# Reading the interface of an antibody Fv designed against MKP1

Target, from the Arabidopsis thaliana protein-tyrosine-phosphatase MKP1: ECSKVADHIYVGGDAVAKDKSILKNNGITHILNCVGFICPEYFKSDFCYRSLWLQDSPSEDITSILYDVFDYFEDVREQSGRIFVHCCQGVSRSTSLVIAYLMWREGQSFDDAFQYVKSARGIADPNMGFACQLLQCQKRVHA

Starting Fv: VH: EVQLVESGGGLVQPGRSLRLSCTASGFTFGDYAMDWVRQAPGKGLEWVAEIYSKNYNYDTYYAESVKGRFTISRDDSKSIVYLQMNSLRTEDTALYYCTRERPLQYYFDYWGKGTTVTVSS VL: DIQMTQSPSSVSASVGDRVTITCRASQSITNDLNWYQQKPGKAPKLLIYKASSLQSGVPSRFSGSGSGTDFTLTISSLQPEDFASYFCQQKYNRSWTFGGGTKVEME

Predicted starting complex, target first:
């Protein structure tokens, strides 16, 4: 399922990532593939891809890449584009990046940003390590 | 200030190997992807290889012209990026630049002066 | 691969001239285009990113425009230090192909 979690940001899993009609129907222009080691760039001629290699592990450090991701989300927004952010199931990795973005962009607490994303995508469930990392970095991203 | 200094170029015969090094300073090396870009005499620029930082699991990517022959690697403790070039061909003759790349943004904001590789019999 | 076609291959110009260089992509690349300057004997230097954003420290006489397939680099009033080669580069996907370059030389 392709979930709209912000004005220009959509989240889903691999099933959506490989369905061109769903992506086109949602006006997607850009794709952030969080699992480049598993999922290929299915439609390179139709969408602008960026790929990351994130493990869904509590020990994976996502805070170190956050500002690179934020800058890219802002680039897409400035172009009036729509970005689809995906991992395998659209549960932990992709949703964690969007939660962090909302914390930074909107000044929301981790809890508020998480509830906002979860209201749009009910299966959103960052792993415990990602949740802890986002809680720990909240002061930095609000600065 | 940001500095990238390449070394290891030279004259080699086809079929031989050469290892280029690039020493980085003036920035937090571990935050950046690093690339090699080459420029053959009288020709344009050609991207060769990319290695991401530790935070991106050291992913590597190669141009088709060098895939299987070249290997990019890095040593973050020494702030050095390497290019191991095996099975060199005359068309690999070029000035090889080390560049710094901002992840996801795909632009090369700082370049070294380059090191020359000449492959001829 | 996305092919980038630059024109002209060279321009003869005088100080004070307005110089326009074009770059055409073989498919839409949105605004994912960079411009680099390379002075003789030196490494390339980033001028413009995202088609129109000026890199820090680059004089305001340089400007970039375009999106999709057609892009333009303009030097509004050529200065002596602007005699150089200029390259476009697509940043839309990893192949990161460069244009063939445009040499701006003294008339």
């Amino acid at each position: 399922e392709c979930s709209k979690v912000a004005d220009h940001i959509y989240v889903g899993g691999d099933a959506v990532a490989k369905d061109k009609s769903i992506l086109k129907n949602n006006g997607i222009t850009h794709i952030l593939n969080c699992v480049g080691f598993i999922c290929p760039e299915y439609f390179k001629s139709d969408f602008c891809y960026r790929s990351l290699w994130l493990q869904d592990s509590p020990s994976e450090d996502i805070t170190s890449i956050l500002y690179d991701v934020f800058d890219y989300f802002e680039d897409v927004r400035e172009q009036s584009g729509r970005i689809f952010v995906h991992c395998c199931q659209g549960v932990s990795r992709s949703t964690s990046l969007v939660i962090a973005y909302l914390m930074w962009r909107e000044g929301q607490s981790f809890d508020d940003a998480f509830q906002y994303v979860k209201s749009a995508r009910g299966i959103a469930d960052p792993n415990m390590g990602f949740a802890c990392q986002l809680l720990q970095c909240q002061k930095r991203v609000h600065a | 200030e940001v500095q990238l200094v390449e070394s290891g170029g030279g004259l080699v015969q086809p079929g031989r190997s050469l290892r280029l090094s690039c020493t980085a300073s003036g920035f937090t090396f571990g935050d950046y992807a690093m690339d090699w870009v080459r420029q053959a005499p009288g020709k344009g620029l050609e991207w060769v290889a990319e290695i991401y930082s530790k935070n991106y699991n050291y992913d590597t990517y190669y141009a088709e012209s060098v895939k299987g022959r070249f290997t990019i690697s890095r040593d973050d403790s020494k702030s050095i990026v390497y290019l191991q070039m095996n099975s060199l061909r005359t068309e690999d003759t070029a000035l090889y630049y080390c560049t710094r790349e901002r992840p996801l943004q795909y632009y090369f904001d700082y370049w070294g002066k380059g090191t020359t590789v000449t492959v001829s019999s | 691969d996305i092919q980038m076609t630059q024109s002209p291959s060279s321009v003869s110009a005088s100080v004070g001239d307005r110089v326009t260089i074009t770059c055409r992509a073989s498919q839409s690349i949105t605004n994912d285009l960079n411009w680099y300057q390379q002075k003789p004997g030196k490494a390339p230097k980033l001028l413009i990113y995202k088609a129109s954003s000026l890199q820090s420290g680059v004089p305001s006489r340089f400007s970039g425009s375009g999106s999709g397939t057609d892009f333009t680099l303009t030097i509004s009033s050529l200065q002596p230090e602007d005699f150089a080669s200029y390259f476009c580069q697509q940043k839309y996907n990893r192949s990161w192909t460069f244009g063939g370059g445009t040499k701006v030389e003294m008339e």

The site spans MKP1 strand residues Cys48 to Trp53 and a helical surface carrying the acidic Asp68, Asp71 and Asp75. HC and LC mark the antibody's heavy and light chains, and numbering runs sequentially along each chain. Every structure and binding effect described here is predicted by computer, not measured.

## HC Asn55Tyr and LC Asp32Met

Q: HC Asn55 hydrogen-bonds to target Ser64, and LC Asp32 forms a salt bridge with target Arg50. What happens with tyrosine and methionine in their places?

A: The mutant ranks far worse than the start. It cannot be placed reliably on MKP1, so neither mutation can be singled out.

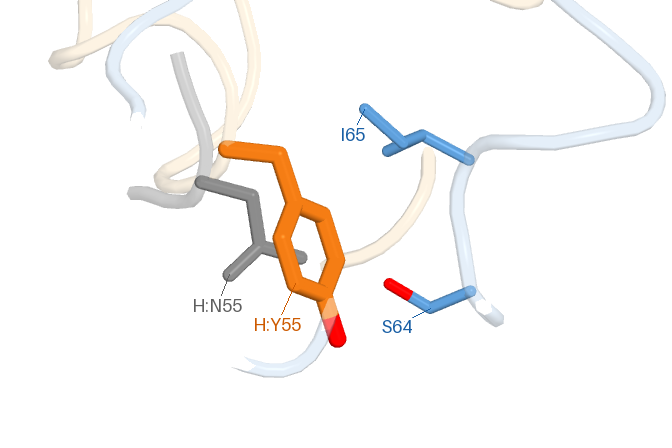
HC Asn55Tyr near target Ser64 and Ile65, with the old binder overlaid on the new pose (old side chain gray, new orange, target residues blue). These views use one predicted model apiece and draw its polar contacts as dashes; only those that persist from model to model count as bonds in the text.

## HC Arg102His and LC Lys91Gln

Q: HC Arg102 pairs with target Asp68 and Asp71. LC Lys91 bonds through its backbone to target Arg50, with their positive charges close together. How do histidine and glutamine fare?

A: The predicted loss is large, and the pose uncertain. Losing salt bridges may outweigh any relief from repulsion.

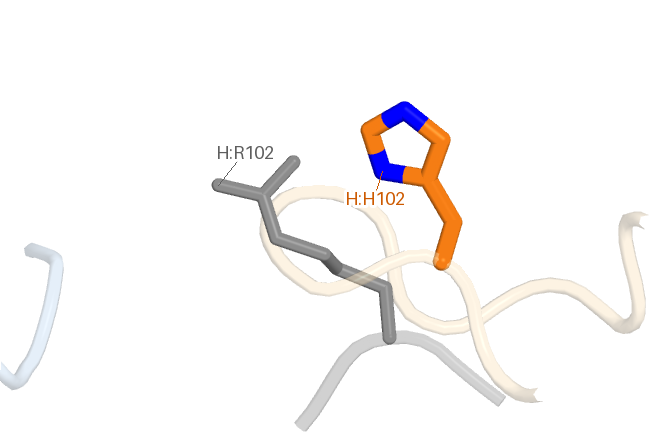
HC Arg102His, old binder overlaid, with no target residue near enough to draw.

## LC Asp32Met and LC Tyr92Ile

Q: LC Asp32 pairs with target Arg50, while LC Tyr92 lies against target Phe47 and Cys48, hydrogen-bonding to the latter's backbone. Can methionine and isoleucine substitute?

A: They are predicted to be strongly deleterious. No dependable pose emerges, perhaps because neither side chain can reproduce those polar contacts.

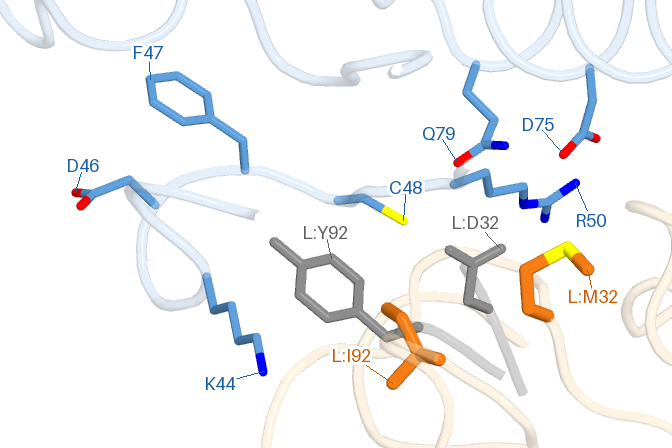
LC Tyr92Ile and Asp32Met, with target residues including Phe47, Cys48 and Arg50.

## LC Asp32Trp and LC Lys91Ser

Q: LC Asp32 and Lys91 place opposite charges beside target Arg50. What if they become tryptophan and serine?

A: The pair is predicted to stabilize the complex, and this mutant becomes the running best. LC Trp32 rests against target Cys48, Tyr72 and Asp75, and LC Ser91 keeps the backbone bond. LC Asn93 and Arg94 also gain hydrogen bonds. A broad ring and reduced repulsion may both contribute.

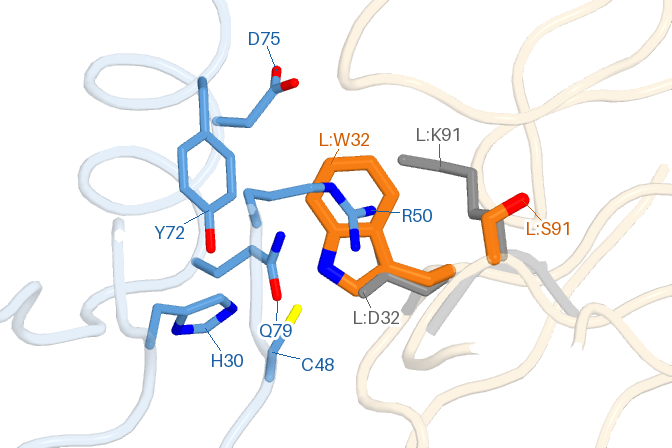
LC Asp32Trp and Lys91Ser, with target residues including Cys48, Arg50, Tyr72 and Asp75.

## HC Leu104Val and LC Ser91Lys

Q: HC Leu104 touches target Arg50, Asp68 and Val69, and the LC Ser91 backbone bonds to that arginine. What do valine and lysine do here?

A: This mutant ranks far below the running best, and its placement is unresolved. Valine's shorter reach or renewed repulsion could be responsible.

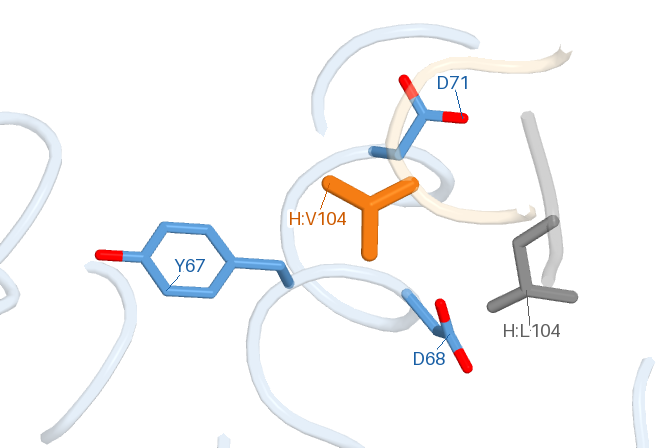
HC Leu104Val, old binder overlaid, near target Tyr67, Asp68 and Asp71.

## LC Gln27Asn and LC Ser91Lys

Q: LC Gln27 bonds to the backbone of target Ser45. Suppose it shortens to asparagine while LC Ser91, beside target Arg50, becomes lysine?

A: A large predicted loss follows, without a reliable pose. Lysine is shared with the previous mutant, which casts suspicion on its charge.

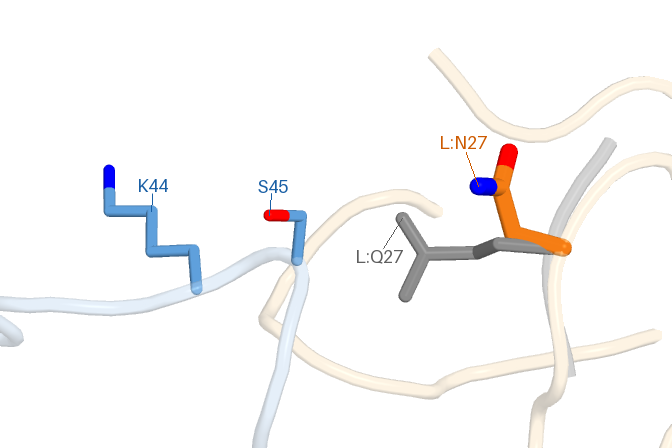
LC Gln27Asn beside target Lys44 and Ser45.

## HC Asn57Ser and LC Arg94Glu

Q: HC Asn57 bonds to the backbone of target Trp53, and the LC Arg94 backbone bonds to target Lys44. How do serine and glutamate compare?

A: They are predicted to destabilize the complex greatly. Serine may be too short, but without trustworthy contacts the charge reversal remains equally suspect.

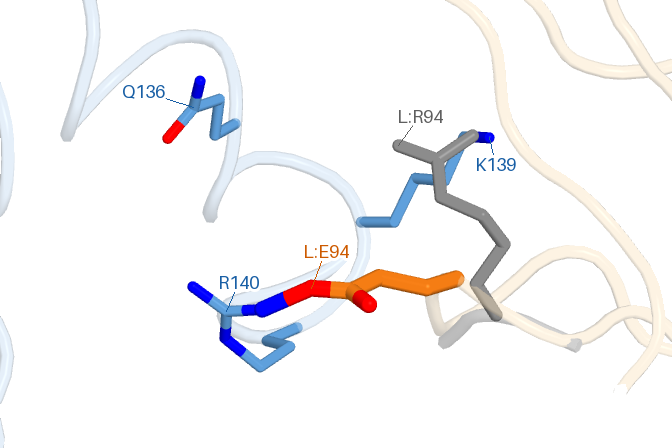
LC Arg94Glu, old binder overlaid, near target Gln136, Lys139 and Arg140.

## HC Asn57His and LC Thr30Arg

Q: HC Asn57 bonds to the backbone of target Trp53, and LC Thr30 to target Gln79. What about histidine and arginine?

A: The predicted gain is large, and both join the running best. HC His57 keeps the backbone bond, leans on target Trp53 and hydrogen-bonds to target Glu60. LC Arg30 lies along target Thr29, His30 and Gln79, bonding to that glutamine's backbone and side chain. Greater reach plausibly helps at both positions.

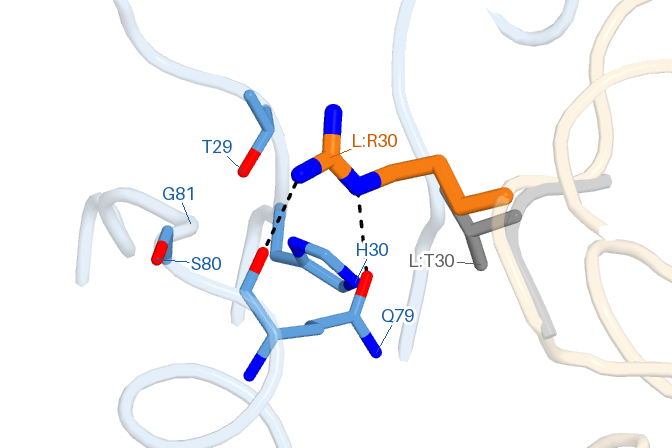
LC Thr30Arg, with target residues including Thr29, His30 and Gln79.

## LC Arg30Thr and LC Arg94Tyr

Q: LC Arg30 spans target Thr29, His30 and Gln79, while the LC Arg94 backbone meets target Lys44. What follows from threonine and tyrosine?

A: The mutant ranks far worse and has no settled pose. Giving up the reach of LC Arg30 is a plausible cause, though tyrosine may contribute.

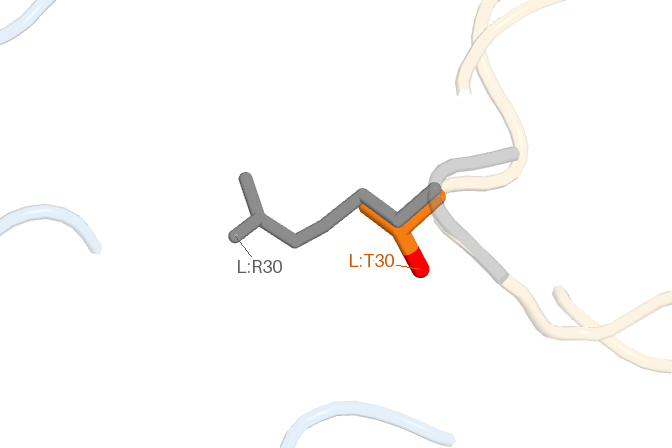
LC Arg30Thr, old binder overlaid, with no target residue within drawing distance.

## HC His57Ile

Q: HC His57 hydrogen-bonds to target Trp53 and Glu60. What does isoleucine alone change?

A: It brings a slight predicted loss. Isoleucine contacts target Phe37 and Trp53 but makes neither bond, suggesting that nonpolar contact compensates for much of what histidine offers.

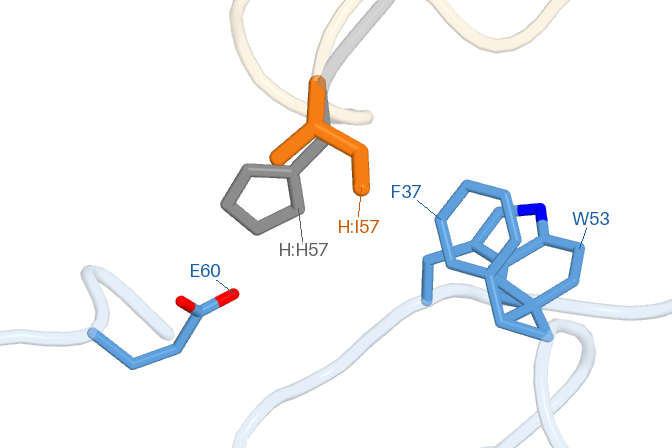
HC His57Ile with target Phe37, Trp53 and Glu60.

## HC Tyr52Lys

Q: HC Tyr52 has no consistent contact with MKP1. Does changing it to lysine matter?

A: The mutation is predicted to be slightly beneficial and enters the running best. Lysine only grazes target Ser51, so the contacts offer little explanation.

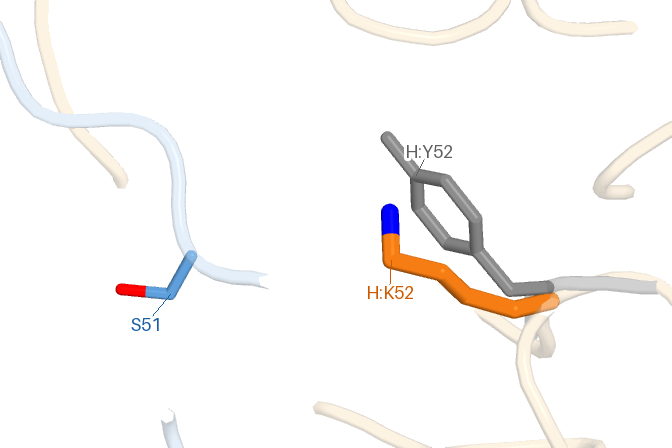
HC Tyr52Lys near target Ser51.

## LC Gln27Asn and LC Ser95Glu

Q: LC Gln27 bonds to the backbone of target Ser45, and LC Ser95 brushes target Lys44. Where do asparagine and glutamate rank?

A: They are predicted to be about neutral and are not kept. Neither holds a target contact. The LC Gln27 bond therefore looks dispensable, strengthening the earlier case against LC Lys91.

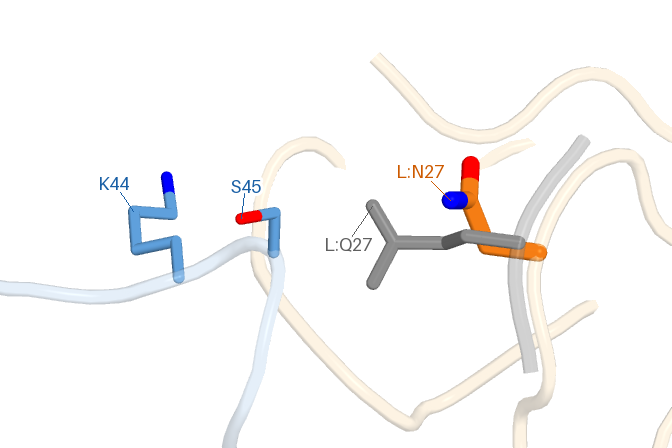
LC Gln27Asn with target Lys44 and Ser45.

## LC Tyr92Met and LC Trp96Arg

Q: LC Tyr92 lies against target Phe47 and Cys48, and LC Trp96 just reaches target Arg50. What if they become methionine and arginine?

A: The mutant ranks far worse, with its orientation in doubt. Likely costs are the missing tyrosine ring and a new positive charge near target Arg50.

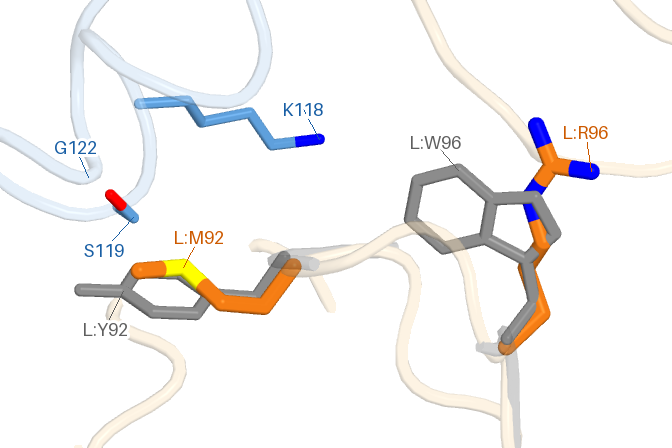
LC Tyr92Met and Trp96Arg, old binder overlaid, near target Lys118, Ser119 and Gly122.

## LC Asn93Tyr

Q: LC Asn93 hydrogen-bonds to the target backbone at Lys44, Phe47 and Tyr49. How does tyrosine fare?

A: It is predicted to destabilize the complex. Tyrosine still touches target Lys44 but loses those bonds, and HC contacts rearrange, with HC His57 leaving target Trp53. A compact amide probably fits this stretch of backbone better.

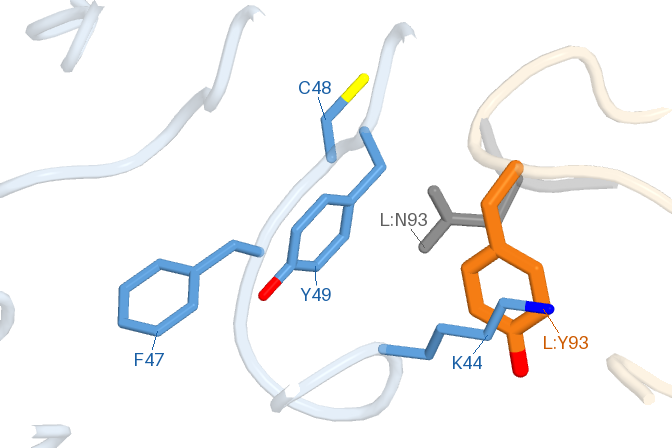
LC Asn93Tyr with target Lys44, Phe47, Cys48 and Tyr49.

## What MKP1 asks of a binder

The best design overall: VH: EVQLVESGGGLVQPGRSLRLSCTASGFTFGDYAMDWVRQAPGKGLEWVAEIKSKNYHYDTYYAESVKGRFTISRDDSKSIVYLQMNSLRTEDTALYYCTRERPLQYYFDYWGKGTTVTVSS VL: DIQMTQSPSSVSASVGDRVTITCRASQSIRNWLNWYQQKPGKAPKLLIYKASSLQSGVPSRFSGSGSGTDFTLTISSLQPEDFASYFCQQSYNRSWTFGGGTKVEME

It carries HC Tyr52Lys and Asn57His with LC Thr30Arg, Asp32Trp and Lys91Ser, and ranks far better than the start.

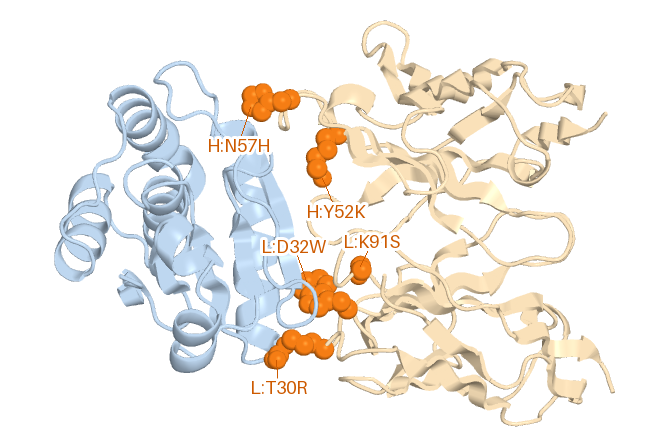
The final complex, with MKP1 pale blue, the Fv pale orange and side chains that differ from the start as orange spheres.

Along the target strand and adjoining loop, the predictions favor side chains that hydrogen-bond to backbone: an amide at LC 93, tyrosine at LC 92 and, narrowly over isoleucine, histidine at HC 57. Beside target Arg50, they favor a small, neutral residue at LC 91.

Toward the helical surface, they favor a broad aromatic at LC 32 and a long hydrogen-bond donor at LC 30. HC Leu104 supplies nonpolar contact, while the untested HC Gln105 and LC Lys50 engage target Asp75.

Most of these preferences rest on paired mutations and remain inferences. With that caution, the predictions argue against positive charge near target Arg50, aliphatic replacements for LC Tyr92, and a bulky ring in place of LC Asn93.